# Side-chain swaps in a minibinder for Mycoplasma todarodis dUTP diphosphatase

The target is dUTP diphosphatase from Mycoplasma todarodis.

Target sequence: MDFTRILNMQSELDRNIEEAHGVENEDLTNRKLVALIVEIGEFANEIRPFKYWKKTMDINEDHIKEEFVDGIHFFLSLTLKAGGSPVVDPIIVSEDQNIQLSTLFEETSKLNSKFTKEQLAKAFGIYMGMGKLAGLEETEIEKFYIEKNRVNYERVLNGY

Starting binder: MEKSSPAEARQKAEAAIANLERRLAAGEGKPSLTRMRIRILEYGLEDGEEFDPSYVEKYAKVD

Predicted starting complex, target first:
């Protein structure tokens, strides 16, 4: 997927939010990595491939797309910091969603000790692969990102 | 009585953006808040005929 348009939107959003909170001169890499891991977990909770103890089959497709885009936000923010490519294609290491997801957590966690554009692109690619296995389409990802970007501006301006 | 039609609200939003851009160039106010107000008013304008008139009152703050 070519993220060039929404990467530019993310750059503007990051600048505005970080300046509004007085953190524009801080190294936010580790905080963004923790936030990314949390958002991946929230996305995993919506797709629920590991919850053998849950009997509900209620899947909310809009919630899945919203939580997926929350992870996209942090992947794009970190891509800007690492100087990575705006083009990220899906990487599927397994059709088993639990193997794909555990691999995603493993490769994302490596960024704590190896923050490079190559390691980030690998983790981001596996995240895109997880989205594809969950049935998300690339055009829907951009649509949901743009709506979330608007909501983020509204939240900051409303003083939530 | 309603405050503004959608067309009038769009015109006010465009005028507010121009004023906010002038303020940003002049170094007036907090730049990050000014840029965010401009961006959200631009999002409102992209709604076209569905533009919510309350966007101007909520987001077009000037000193």
């Amino acid at each position: 997927m070519d993220f060039t348009r929404i990467l530019n939107m993310q750059s503007e959003l990051d600048r505005n939010i970080e300046e509004a909170h007085g953190v524009e001169n801080e190294d936010l890499t580790n905080r963004k990595l923790v936030a990314l891991i949390v958002e991946i977990g929230e996305f995993a909770n919506e797709i629920r491939p590991f919850k053998y103890w849950k009997k509900t089959m209620d899947i909310n497709e809009d919630h899945i797309k919203e939580e997926f885009v929350d992870g996209i936000h942090f992947f794009l923010s970190l891509t800007l910091k690492a100087g990575g490519s705006p083009v990220v294609d899906p990487i599927i290491v397994s059709e088993d969603q639990n193997i794909q997801l555990s691999t995603l957590f493993e490769e994302t966690s490596k960024l704590n000790s190896k923050f490079t554009k190559e390691q980030l692109a690998k983790a981001f690619g596996i995240y895109m692969g997880m989205g594809k296995l969950a049935g998300l389409e690339e055009t829907e990802i951009e649509k949901f990102y743009i709506e979330k970007n608007r909501v983020n501006y509204e939240r900051v301006l409303n003083g939530y | 009585m309603e405050k503004s039609s959608p067309a009038e609200a769009r015109q006010k939003a465009e005028a507010a953006i121009a004023n906010l851009e002038r303020r940003l160039a002049a170094g007036e106010g907090k730049p990050s808040l000014t840029r965010m107000r401009i961006r959200i008013l631009e999002y409102g304008l992209e709604d076209g005929e569905e533009f919510d008139p309350s966007y101007v009152e909520k987001y077009a703050k000037v000193d």

Every structure and binding effect described here is a computational prediction, not a measurement.

## Trial 1: alanine in place of Met36

Problem: What does alanine in place of Met36, on the binder's second helix, do?

Solution: It scores below the starting design, which remains the incumbent. Methionine packs against the target's Asn16, Tyr153, Val156 and Leu157; alanine reaches only Val156 and Leu157, probably leaving a gap. Binder Leu33 gains contact with Leu157, while binder Tyr59 loses its hydrogen bond to target Asn158.

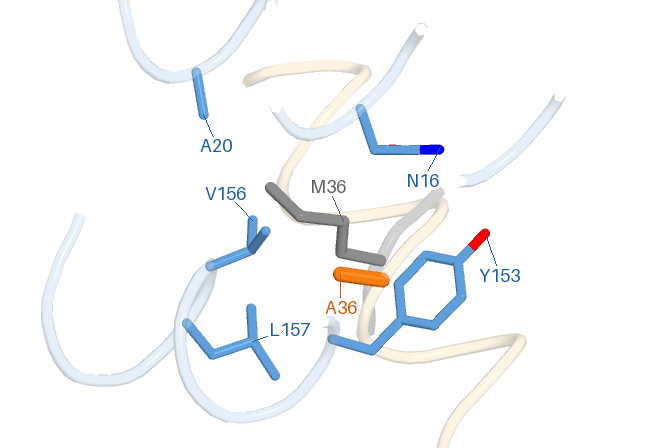
Alanine (orange) in place of Met36 (gray), near target Asn16, Tyr153, Val156 and Leu157 (blue). In every panel, a dashed line is a polar contact in that particular model; only those that persist from model to model count as bonds in the text.

## Trial 2: glutamine in place of Arg37, arginine in place of Tyr43

Problem: How do these second-helix swaps fare together?

Solution: The modelled interface deteriorates sharply, and both are dropped. In the incumbent, Arg37 rests on target Leu157, while Tyr43 hydrogen-bonds to target Asn149 and packs against Arg150 and Tyr153. The variant cannot be placed reliably. A positive charge beside Arg150 may be unwelcome, but neither swap is isolated.

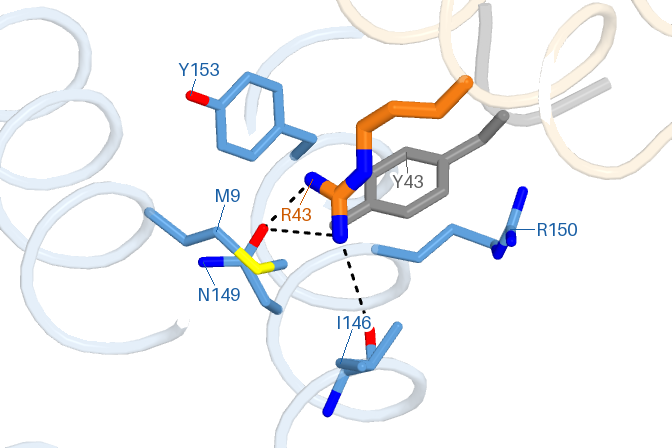
Arginine in place of Tyr43, near target Asn149, Arg150 and Tyr153.

## Trial 3: lysine in place of Val62

Problem: Does a charge near the binder's C-terminus matter?

Solution: The swap is predicted to be harmless but brings no gain, so the incumbent stays. Neither side chain at this loop position steadily touches the target.

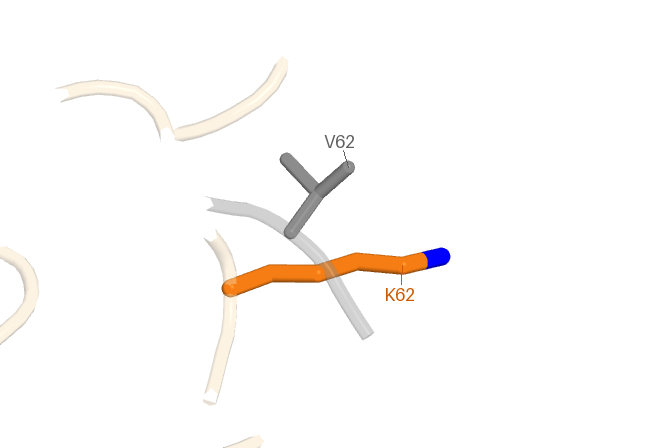
Lysine in place of Val62, with no target residue close enough to show.

## Trial 4: valine in place of Ile40

Problem: What follows from shortening this second-helix side chain by one carbon?

Solution: The modelled interface improves, and the variant becomes the incumbent. Isoleucine packs against target Glu154 and Leu157; valine keeps both and adds Tyr153. The smaller hydrophobic group may let the helices settle together more snugly.

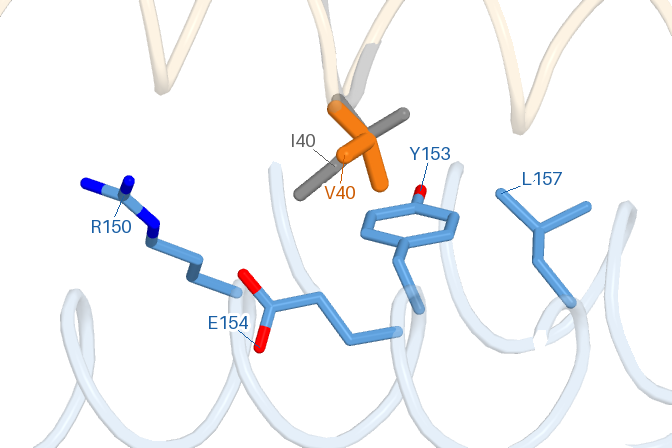
Valine in place of Ile40, near target Tyr153, Glu154 and Leu157.

## Trial 5: phenylalanine in place of Tyr43

Problem: What happens when the binder's ring loses its hydroxyl?

Solution: The variant scores level with the incumbent and is not kept. The hydrogen bond to target Asn149 and the contact with Ile146 disappear, but the ring stays against Arg150 and Tyr153 and picks up Met9. Ring packing seems to matter more than the hydroxyl.

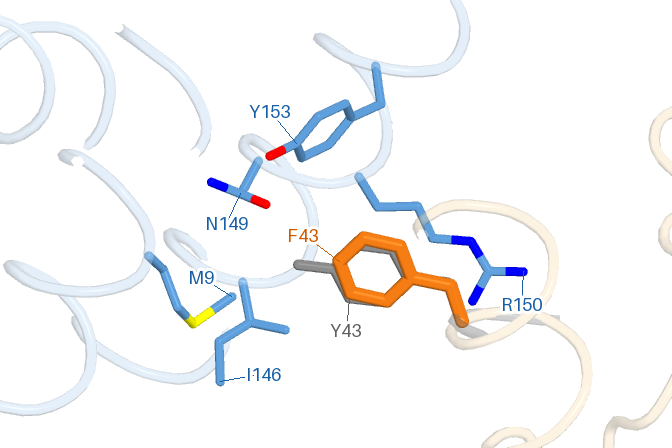
Phenylalanine in place of Tyr43, near target Met9, Asn149, Arg150 and Tyr153.

## Trial 6: glutamine in place of Met36

Problem: How does a polar side chain of similar length fare at binder position 36?

Solution: It scores far below the incumbent and is discarded. Methionine's packing against target Asn16, Tyr153, Val156 and Leu157 gives way to an uncertain binding position. An amide is costly to bury and probably suits this largely hydrophobic patch poorly.

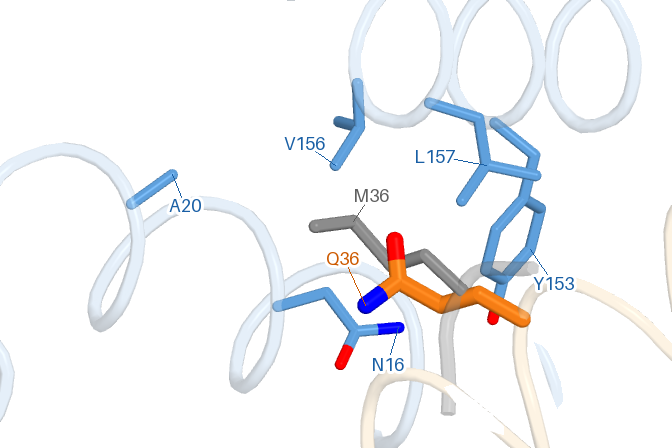
Glutamine in place of Met36, near target Asn16, Tyr153, Val156 and Leu157.

## Trial 7: glutamate in place of Asp47

Problem: What comes of lengthening this second-helix acid?

Solution: The swap is predicted to be harmful, so Asp47 stays. Both acids form a salt bridge with target Arg150, but binder Lys30 loses its hydrogen bond to the backbone of target Ala20. The extra length may shift the binder, though the contacts do not establish a cause.

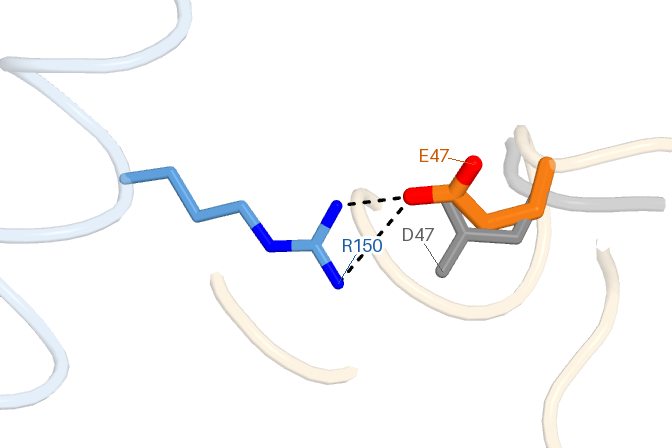
Glutamate in place of Asp47, near target Arg150.

## Trial 8: lysine in place of Arg39, tyrosine in place of Val40

Problem: What do these neighboring binder swaps do together?

Solution: The pair scores far below the incumbent and is dropped. Arg39 normally forms a salt bridge with target Glu12 and packs on Tyr153, while Val40 sits against Tyr153, Glu154 and Leu157. No dependable arrangement emerges for the variant. Tyrosine may crowd a site that favors valine over isoleucine, although lysine's shorter reach could also contribute.

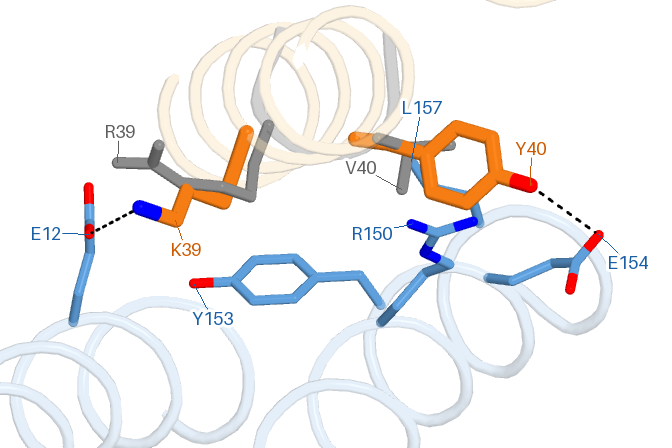
Lysine in place of Arg39 and tyrosine in place of Val40, near target Glu12, Tyr153, Glu154 and Leu157.

## Trial 9: arginine in place of Glu14, alanine in place of Ser32

Problem: How does the binder respond to a charge reversal on its first helix and a lost hydroxyl on its second?

Solution: The pair is predicted to be helpful, and both swaps join Val40 in the new incumbent. Position 14 has no steady target contact before or after. Alanine, like serine, packs against target Asn16, Glu19 and Ala20, and Lys30's hydrogen bond to Ala20 is lost. The contacts do not explain the gain. Alanine's preference for helices might contribute, but neither swap can be credited alone.

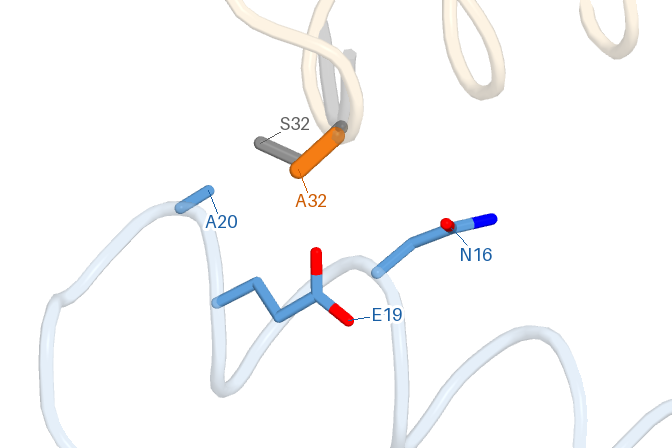
Alanine in place of Ser32, near target Asn16, Glu19 and Ala20.

## Trial 10: asparagine in place of Ala32

Problem: What does a larger, polar side chain do at binder position 32?

Solution: The modelled interface deteriorates, so alanine stays. Asparagine touches only target Glu19, giving up Asn16 and Ala20. It presumably fits less neatly against that helix.

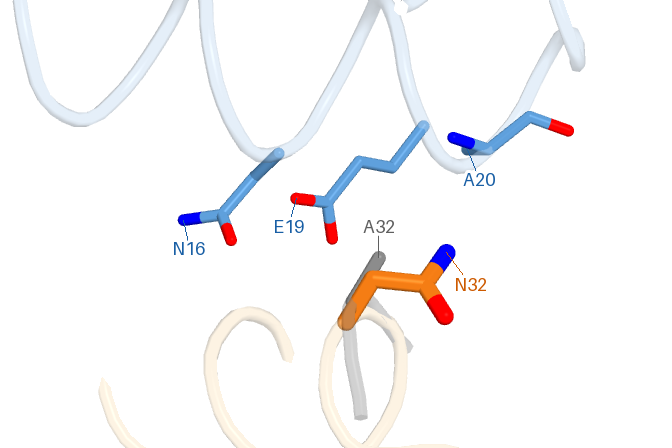
Asparagine in place of Ala32, near target Asn16, Glu19 and Ala20.

## Trial 11: glutamine in place of Met1, isoleucine in place of Glu50

Problem: What is the effect of these swaps in the binder's loops?

Solution: They are predicted to be very harmful and are not kept. Neither position steadily contacts the target in either design. Elsewhere, binder Tyr43 gains target Met9 but loses a backbone hydrogen bond with Arg150, and binder Asp47 comes near the like-charged target Glu147. These shifts do not clearly explain so large a drop.

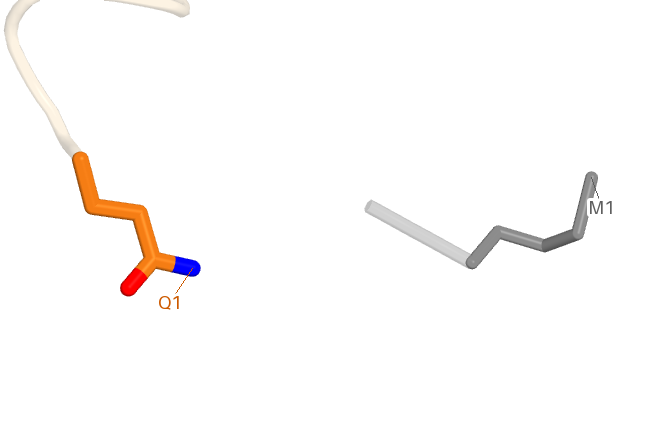
Glutamine in place of Met1, with the old binder laid onto the new pose and no target residue close enough to show.

## Trial 12: asparagine in place of both Arg35 and Tyr43

Problem: How do short amides fare at these second-helix positions?

Solution: The variant scores far below the incumbent, which stays. Arg35's salt bridge with target Glu19 and hydrogen bond to Asn16 dwindle to a graze of Asn16. Asn43 holds on to target Arg150 but loses Asn149 and Tyr153. Binder Tyr55 also loses its hydrogen bond to Arg150, and binder Tyr59 its packing against target Asn158. Both amides may simply be too short.

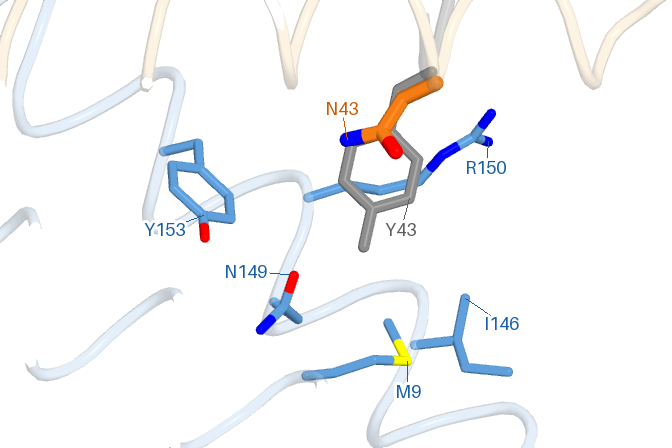
Asparagine in place of Tyr43, near target Asn149, Arg150 and Tyr153.

## Trial 13: phenylalanine in place of Tyr43

Problem: What does this swap do now that the binder carries Arg14 and Ala32?

Solution: It is again predicted to be harmless, with no gain, and tyrosine stays. Phenylalanine trades the hydrogen bond to target Asn149 for contact with Met9, preserving the packing on Arg150 and Tyr153 and the backbone hydrogen bond with Arg150.

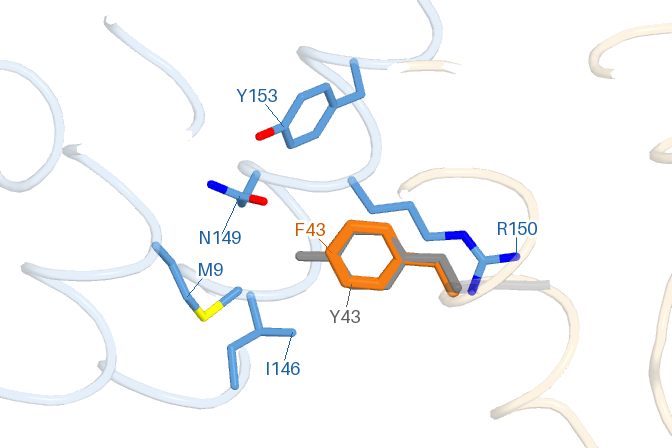
Phenylalanine in place of Tyr43, beside target Met9, Asn149, Arg150 and Tyr153.

## Trial 14: tyrosine in place of Ala32, glutamate in place of Arg35

Problem: What do a ring and a reversed charge on the binder's second helix do?

Solution: Together they score below the incumbent and are dropped. Tyrosine keeps alanine's contacts with target Asn16, Glu19 and Ala20. Glutamate still hydrogen-bonds to Asn16 and turns arginine's like-charge encounter with target Arg15 into a salt bridge, but forfeits the bridge to Glu19. That loss or tyrosine's bulk could be responsible.

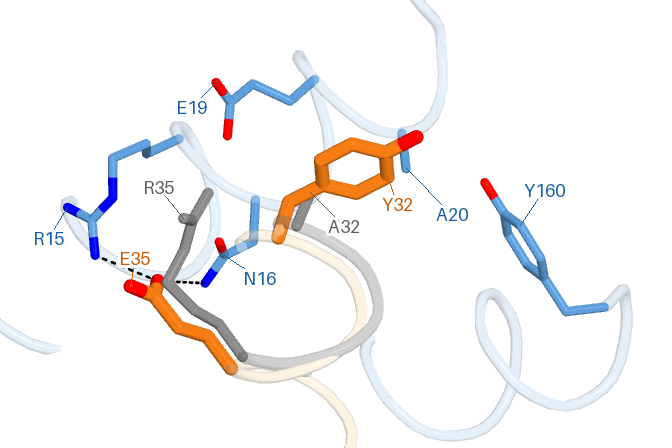
Tyrosine in place of Ala32 and glutamate in place of Arg35, near target Arg15, Asn16, Glu19 and Ala20.

## Trial 15: tyrosine in place of Arg35

Problem: How does an uncharged ring fare at binder position 35?

Solution: The modelled interface deteriorates, and arginine stays. Tyrosine only brushes target Asn16, losing the hydrogen bond there, the packing on Arg15 and the salt bridge with Glu19. Those interactions apparently outweigh any repulsion between Arg35 and Arg15.

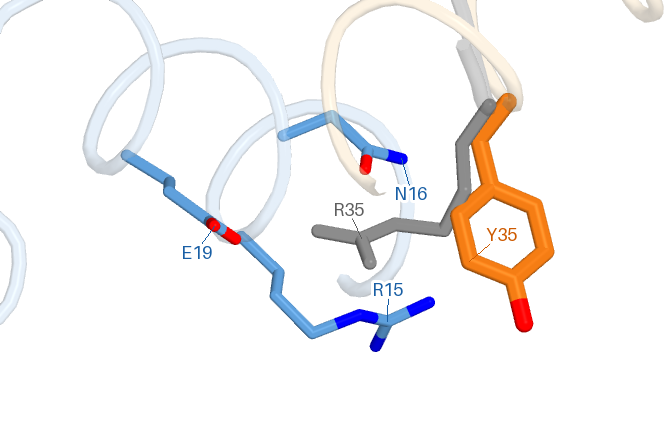
Tyrosine in place of Arg35, near target Arg15, Asn16 and Glu19.

## Trial 16: phenylalanine in place of Met36, asparagine in place of Asp47

Problem: What happens when the binder gains a ring and loses an acid?

Solution: The pair is predicted to be very harmful and is discarded. The variant has no trustworthy placement. A rigid ring may not fit methionine's site against target Asn16, Tyr153, Val156 and Leu157, and neutral asparagine cannot form aspartate's salt bridge with Arg150. Either could account for the drop.

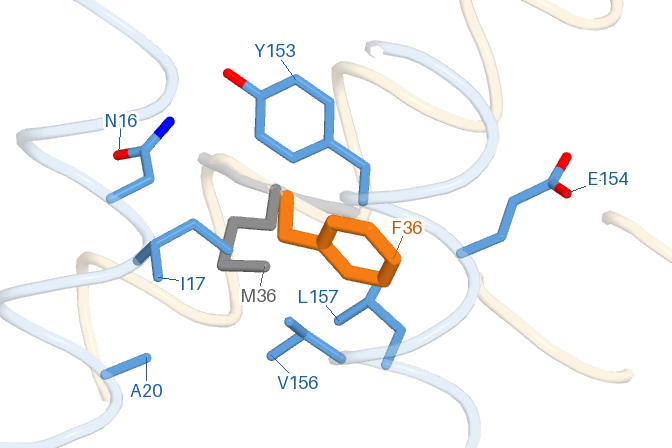
Phenylalanine in place of Met36, laid onto the earlier design's pose, near target Asn16, Tyr153, Val156 and Leu157.

## Trial 17: alanine in place of Ser4

Problem: Does this hydroxyl near the binder's N-terminus matter?

Solution: The modelled interface is essentially unaffected, and the incumbent stays. Neither residue at this loop position makes lasting contact with the target.

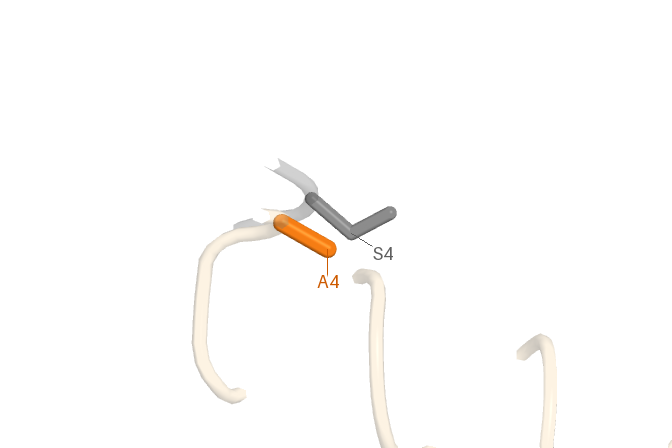
Alanine in place of Ser4, with no target residue close enough to show.

## Trial 18: tyrosine in place of Arg23

Problem: What does a ring do here on the binder's first helix?

Solution: It scores about even with the incumbent and is not kept. Neither side chain steadily engages the target, and binder Tyr59 loses its packing on target Glu154 at no evident cost.

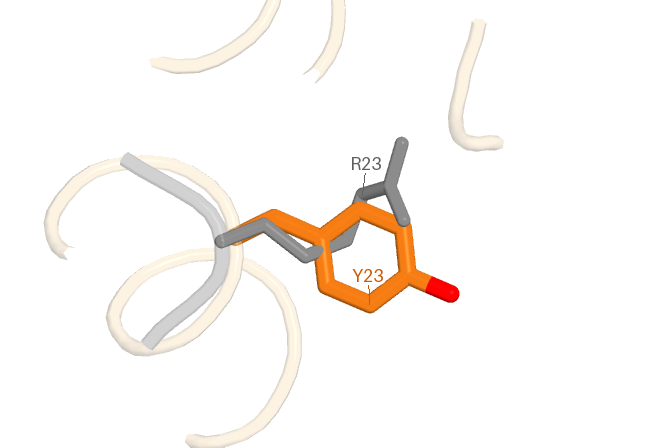
Tyrosine in place of Arg23, with no target residue close enough to show.

## What this target wants from a binder

The best design comes from trial 9 and carries Arg14, Ala32 and Val40. It scores far above the start, and its interface is confidently predicted.

Final binder: MEKSSPAEARQKARAAIANLERRLAAGEGKPALTRMRIRVLEYGLEDGEEFDPSYVEKYAKVD

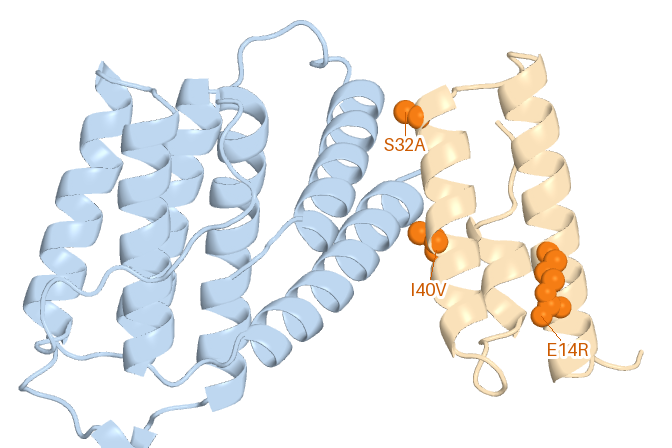
The final complex, with the target pale blue, the binder pale orange and the side chains changed from the start as orange spheres.

The binder's second helix carries the interface. The predictions favor flexible, hydrophobic Met36 and compact Val40 against the target's Tyr153 and Leu157, a small residue at 32 against Asn16, Glu19 and Ala20, and either tyrosine or phenylalanine at 43 against Arg150 and Tyr153.

Around this core, they favor Arg35 paired with target Glu19 and Asp47 with target Arg150. Binder Arg39, which pairs with target Glu12, is never changed alone. On the third helix, Tyr55 hydrogen-bonds to target Arg150 and Glu154, and Tyr59 to Asn158, but neither is tested.

The predictions argue against alanine or glutamine at 36, asparagine at 32, tyrosine at 35 and glutamate at 47. Bulk at 32, 36 or 40 and removal of the ring at 43 also look unfavorable, though only from combined swaps. Positions without target contacts often tolerate change, but the paired swaps at 1 and 50 suggest this cannot be assumed.